Side-chain replacements in an antibody Fv modelled against a 4Fe-4S ferredoxin-type domain

The target was a 4Fe-4S ferredoxin-type domain-containing protein, possibly represented here by a single domain. Its binding site consisted largely of loops, with adjoining helix and strand residues, and mixed hydrophobic side chains with acidic and other polar ones. All structures and binding outcomes below were computed rather than measured. Residues were numbered sequentially along each chain, not by an antibody convention.

Target sequence: MRVDGTFIGVQVDDAAAQDGAIAAKLTEVCPVDIFADAGGTVQVVEGNVDECVLCRLCMDATPAGTVTILKLYDDEATLA

Starting Fv: VH: QVQLKQSDAELVKPGASVKISCKASGYTYTILLMHWVKQKPEQGLDWIGYIGLYFGLAKYNEKFKDKVTLTADKSSSTASMHLNSLTSEDSAVYFCKRRAKGGAYWGQGTTLTVSS VL: DILMTQSHKFMSTSVGDRVSITCKASQDILPLLAWYQQKPGRSPKVLIYSASKRATGVPDRFTGSGSGTDFTLTISNVQSEDLTDYFCQQIYVTPTTFGVGTKLELK

In the starting model, heavy-chain Leu33, Tyr50 and Leu57 lay against target Phe7, while heavy-chain His35, Tyr50 and Arg99 made polar contacts with target Glu51, Asp50 and Asp33, respectively. The light chain met the target between Gln43 and Asn48. Each step was compared with the parent sequence, meaning the best design up to that point.

Once light-chain Leu32Gln/Tyr92Gln was in the sequence, predicted affinity was higher. In CDR-L1, Gln32 kept the leucine's contact with target Val45 and added a hydrogen bond to target Gln43. In CDR-L3, Gln92 preserved the tyrosine's hydrogen bonds to target Gln43 and the Gly47 backbone. Heavy-chain Tyr29 also settled against target Pro31, Val53 and Cys55. Amides may suit this partly polar edge, although neither replacement was tested alone. Both were carried forward.

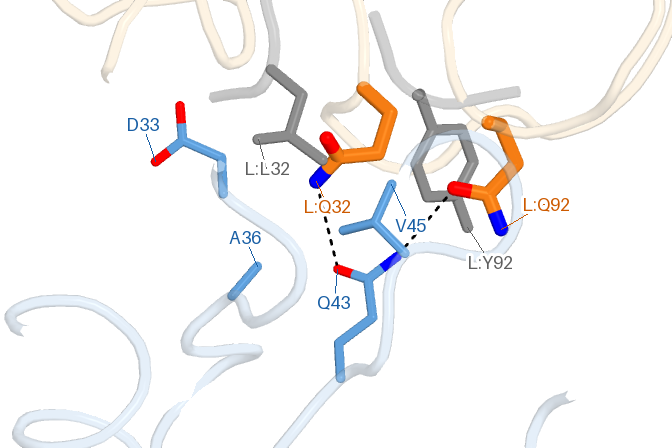
Light-chain Leu32Gln/Tyr92Gln near target Gln43 and Val45, with old side chains in gray, new ones in orange and target residues in blue. In every panel, a dashed line is a polar contact in that particular model; a bond that most other predictions lack is treated as absent in the text.

The next step examined heavy-chain Gly52Leu, which was predicted to enhance binding. The CDR-H2 glycine had made no persistent contact, whereas leucine reached target Phe7, probably burying more of the ring. Heavy-chain Leu57 gained contact with target Tyr73. Some contacts were lost, including those of heavy-chain Phe55 with Phe7 and light-chain Leu30 with target Gln43. Leu52 joined the parent sequence.

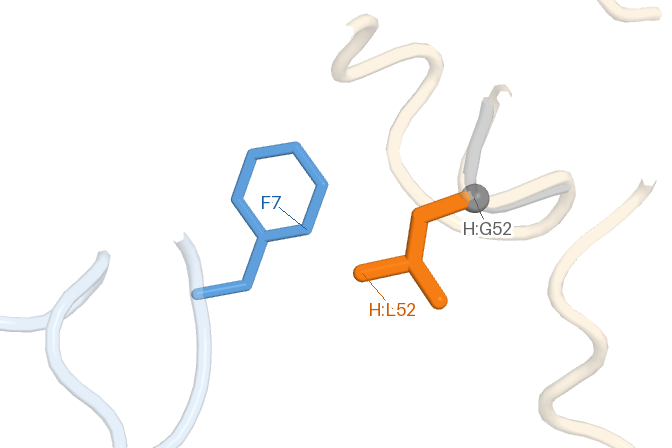
Heavy-chain Gly52Leu beside target Phe7.

The outcome of heavy-chain Thr30Pro was no real change in predicted binding. Neither residue engaged the target consistently from this CDR-H1 position, and the threonine was kept.

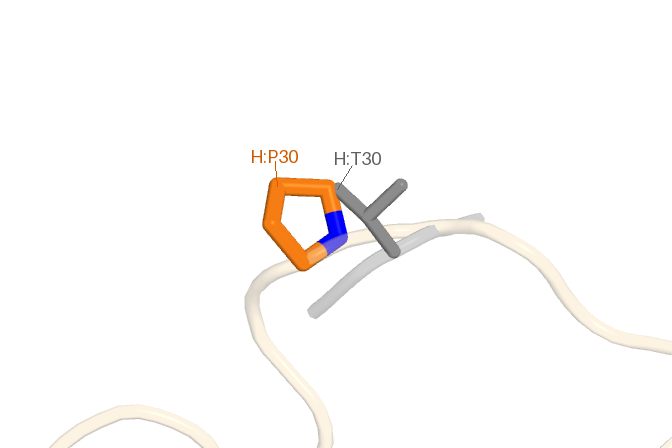
Heavy-chain Thr30Pro, with no target residue near enough to be drawn.

For heavy-chain Leu33Lys/Tyr50Gln/Leu57Ile, the prediction was far worse. All three original residues had touched target Phe7. Leu33 had also rested against target Asp50 and Glu51, Tyr50 had hydrogen-bonded to Asp50, and Leu57 had reached target Tyr73. The variant could not be placed reliably on the target, so its contacts were unknown. Disruption of the hydrophobic cluster was a plausible cause, and the set was discarded.

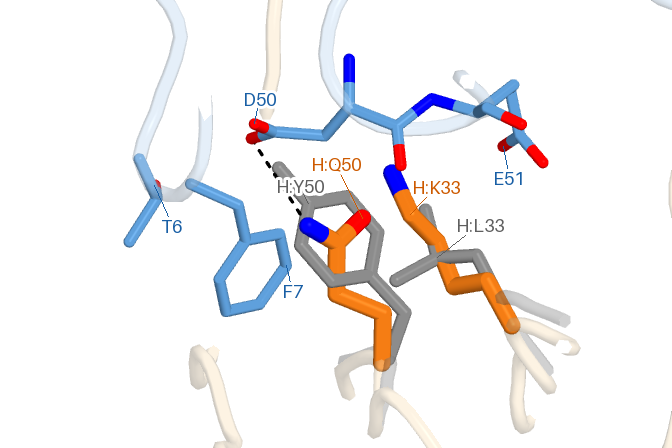
Heavy-chain Leu33Lys and Tyr50Gln near target Phe7, Asp50 and Glu51.

Modelled binding under heavy-chain Leu33Lys/Gly103Met was severely impaired. Again, no reliable arrangement of the complex emerged. Gly103, in CDR-H3, had only grazed target Asp33, and methionine may have crowded that loop. The recurrence of Lys33 suggested that nearby carboxylates did not make a leucine site suitable for a positive charge, though this was not isolated. Neither replacement was kept.

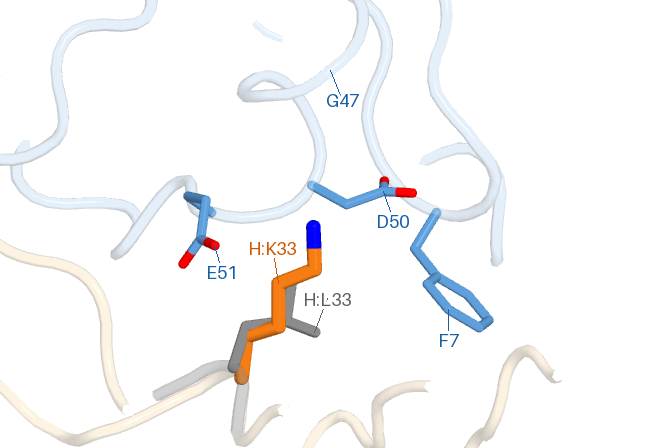
Heavy-chain Leu33Lys among target Phe7, Asp50 and Glu51.

With light-chain Ile91Thr/Thr94Ile in place, expected affinity rose. Ile91 had formed a backbone hydrogen bond with target Gly47, whereas Thr91 only brushed target Val45, Gly47 and Asn48. Ile94 came lightly against Gly47, where the threonine had made no lasting contact. These small CDR-L3 changes did not explain the gain. The pair entered the parent sequence.

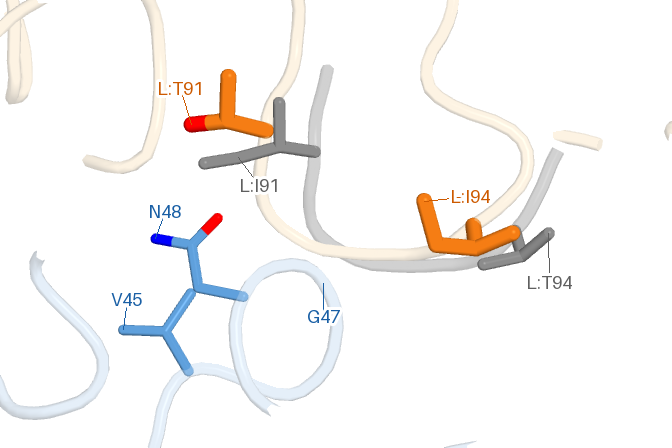
Light-chain Ile91Thr/Thr94Ile near target Val45, Gly47 and Asn48.

Heavy-chain Thr30Pro was examined again on this new parent sequence and was predicted to do essentially nothing to binding. Proline now skimmed target Val53 and Leu54, and heavy-chain His35 gained packing against target Glu51. These additions apparently mattered little, and Thr30 remained.

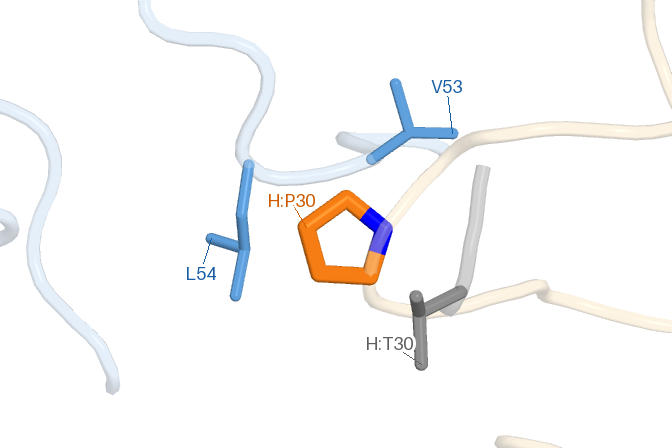
Heavy-chain Thr30Pro beside target Val53 and Leu54.

The outcome of heavy-chain Leu33Phe with light-chain Val93Ile was a large loss of predicted binding. Phe33 touched target Phe7, Asp50 and Glu51, as leucine had, and Ile93 kept a marginal contact with target Glu46 but not Gly47. However, heavy-chain Leu52 left Phe7, and light-chain Gln92 lost its hydrogen bond to target Gln43. The bulkier side chains may have displaced their neighbours. Both were rejected.

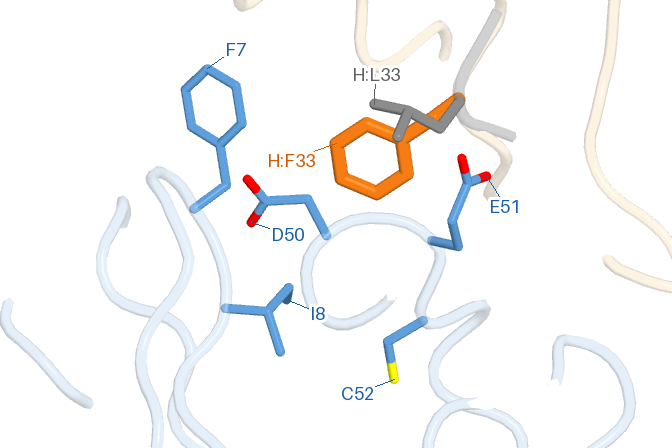
Heavy-chain Leu33Phe near target Phe7, Asp50 and Glu51.

For heavy-chain Leu52Asp/Phe55Tyr, the computed verdict was much worse. Asp52 gave up the leucine's contact with target Phe7, while Tyr55 stayed against target Tyr73 as phenylalanine had. Heavy-chain Lys101 gained contact with target Asp33. Exchanging a hydrophobic contact for a carboxylate near an acidic surface was the likelier cause, consistent with the earlier benefit of Leu52. The parent sequence was retained.

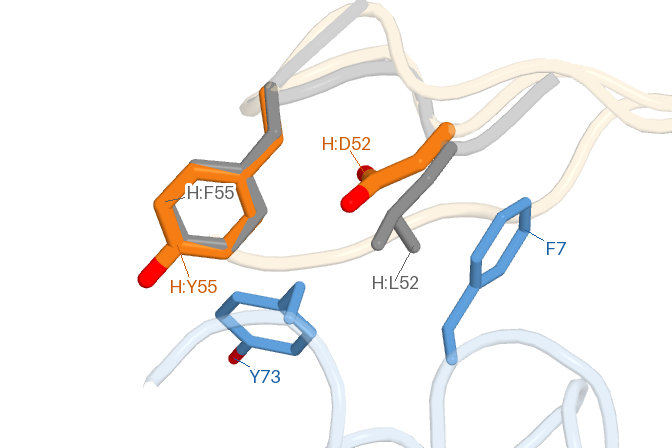
Heavy-chain Leu52Asp/Phe55Tyr with target Phe7 and Tyr73.

Predicted binding under heavy-chain Leu57Asn/Gly102Glu was strongly impaired. Asn57 still touched target Phe7 but no longer reached Tyr73. In CDR-H3, the backbone hydrogen bond from Gly102 to target Asp33 disappeared, possibly because glutamate was repelled by that aspartate. Either change could have been responsible, and neither was adopted.

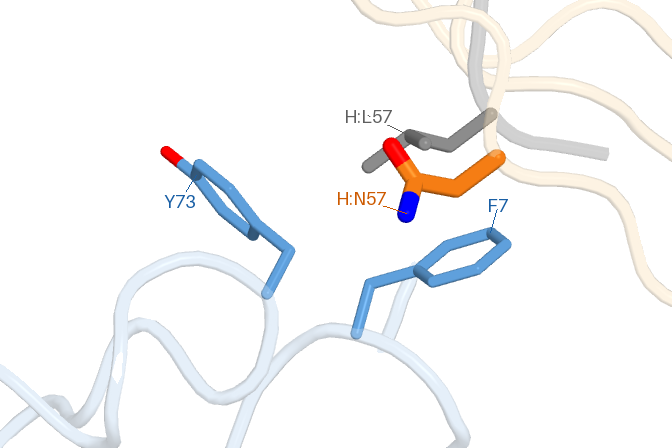
Heavy-chain Leu57Asn with target Phe7 and Tyr73.

Once heavy-chain Ile31Leu was introduced, predicted affinity was about the same. Isoleucine had lain against target Val53 and Leu54, and leucine kept only the Leu54 contact. This CDR-H1 position seemed to accept either aliphatic shape, and the parent sequence was left as it was.

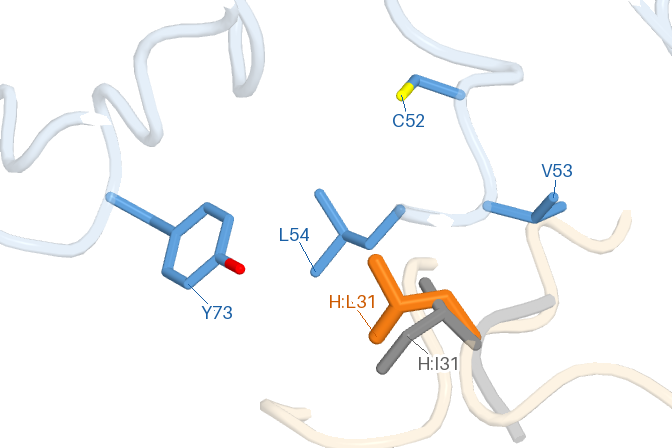
Heavy-chain Ile31Leu near target Val53 and Leu54.

The following step examined heavy-chain Arg99Glu, which was predicted to reduce binding sharply. From CDR-H3, arginine had formed a salt bridge with target Asp33, hydrogen-bonded to Asn48 and lain against Val32 and Glu51. Glutamate retained only the Glu51 contact. The hydrogen bonds from heavy-chain Gly102 to Asp33 and from light-chain Gln92 to target Gln43 also vanished. This single replacement suggested that the acidic site needed a long, positively charged partner, and Arg99 was kept.

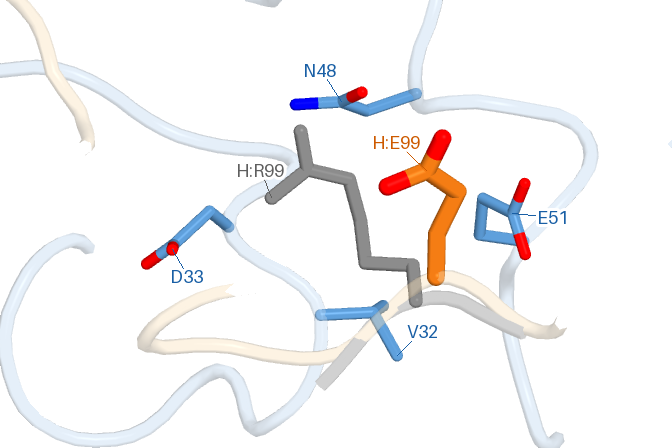
Heavy-chain Arg99Glu among target Val32, Asp33, Asn48 and Glu51.

The outcome of heavy-chain Leu33Gln/Gly102Asn was a large drop in modelled binding. Gln33 gained hydrogen bonds to the backbone of target Asp50 and Cys52 but lost Phe7. Asn102 preserved the backbone bond to target Asp33, while the hydrogen bond of heavy-chain Arg99 moved from target Asn48 to the Val32 backbone. The new polar contacts may not have repaid the lost hydrophobic one, although Asn102 could also have contributed. The pair was dropped.

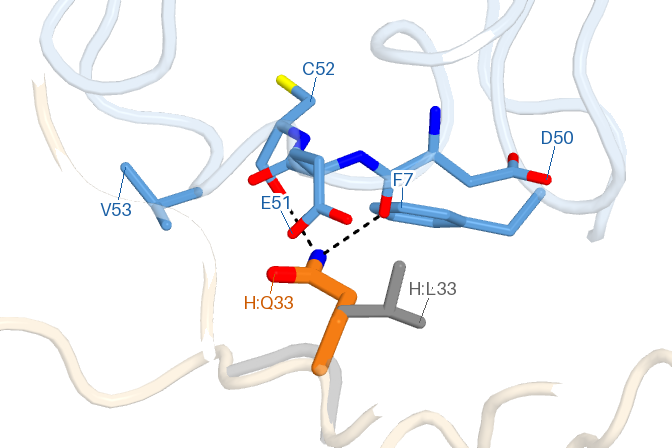
Heavy-chain Leu33Gln near target Phe7, Asp50, Glu51 and Cys52.

For heavy-chain Ile31Leu/Phe55Leu with light-chain Ala55Tyr, the prediction was better. Leu31 again touched target Leu54 but not Val53, and heavy-chain Leu55 took over the phenylalanine's contact with target Tyr73. Light-chain position 55, in CDR-L2, had no stable target contact before or after. Because Ile31Leu alone had been neutral, the gain probably involved the other replacements, but the contacts did not reveal how. All three were carried forward.

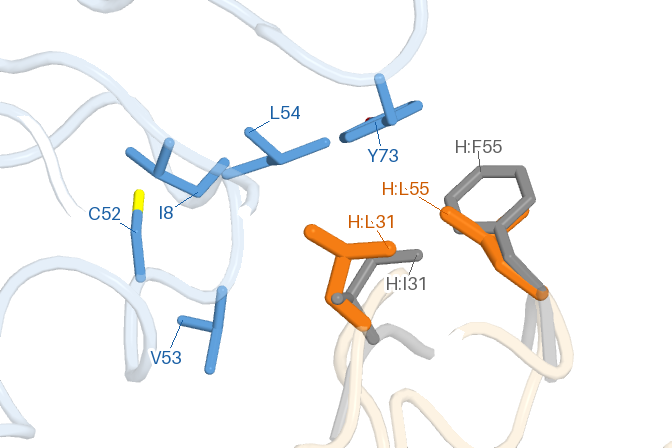
Heavy-chain Ile31Leu/Phe55Leu near target Val53, Leu54 and Tyr73.

Computed binding under heavy-chain Met34Leu with light-chain Ile94Val was preserved. Neither residue at position 34 engaged the target, and valine lay against target Gly47 as isoleucine now did. Heavy-chain Thr30 and Leu31 picked up contacts with target Leu54 and Val53, respectively, without evident benefit. These conservative replacements were not retained.

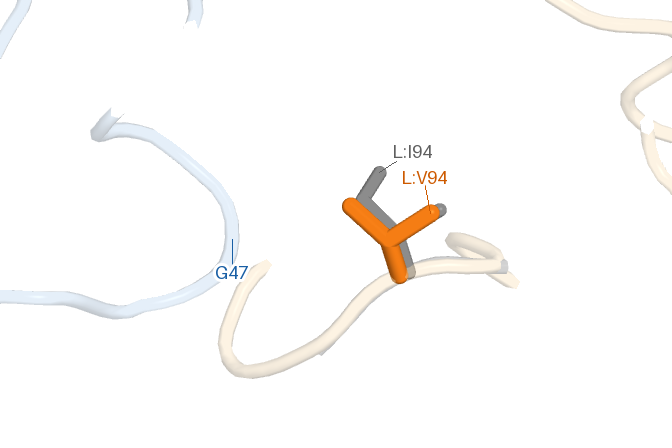
Light-chain Ile94Val beside target Gly47.

With heavy-chain Tyr50Pro/Leu55Ser in the sequence, predicted affinity was far lower. Proline lost the tyrosine's contacts with target Phe7 and Asp50, including the hydrogen bond, and serine no longer reached target Tyr73. Gains elsewhere, such as heavy-chain Lys59 against target Thr6, did not compensate. Both side chains were probably too short, and proline may also have distorted CDR-H2. The pair was discarded.

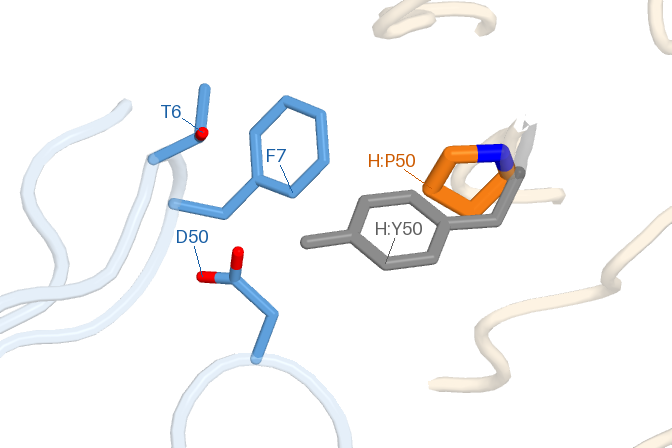
Heavy-chain Tyr50Pro near target Thr6, Phe7 and Asp50.

The best design overall combined heavy-chain Ile31Leu/Gly52Leu/Phe55Leu with light-chain Leu32Gln/Ala55Tyr/Ile91Thr/Tyr92Gln/Thr94Ile. It was predicted to bind far better than the starting Fv, and its interface was modelled with confidence.

Final Fv: VH: QVQLKQSDAELVKPGASVKISCKASGYTYTLLLMHWVKQKPEQGLDWIGYILLYLGLAKYNEKFKDKVTLTADKSSSTASMHLNSLTSEDSAVYFCKRRAKGGAYWGQGTTLTVSS VL: DILMTQSHKFMSTSVGDRVSITCKASQDILPQLAWYQQKPGRSPKVLIYSASKRYTGVPDRFTGSGSGTDFTLTISNVQSEDLTDYFCQQTQVIPTTFGVGTKLELK

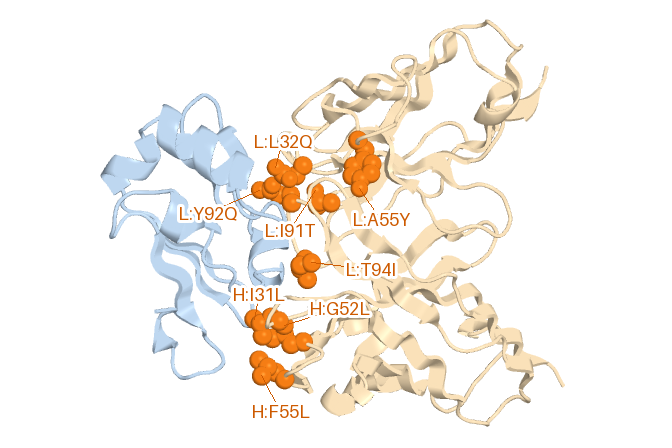
The final complex, with the target in pale blue, the Fv in pale orange and side chains that differ from the start as orange spheres.

Overall, the predictions favored hydrophobic cover for target Phe7 and Tyr73, supplied by leucines at heavy-chain positions 33, 52, 55 and 57 and by Tyr50, which also hydrogen-bonded to target Asp50. Around target Asp33 and Glu51, they favored positive charge and hydrogen-bond donors, namely heavy-chain Arg99, Lys101, His35 and the Gly102 backbone. Heavy-chain Tyr29 and an aliphatic residue at position 31 covered target Val53 to Cys55. The light-chain edge suited glutamines at positions 32 and 92 and a branched aliphatic residue at 94, facing target Val45 and Gly47. The predictions disfavored acidic side chains at heavy-chain position 99 and, on the weaker evidence of combined replacements, at 52 and 102. With the same caveat, they argued against charged, polar or aromatic substitutes for heavy-chain Leu33, and against short or polar residues in place of the CDR-H2 side chains covering target Phe7 and Tyr73.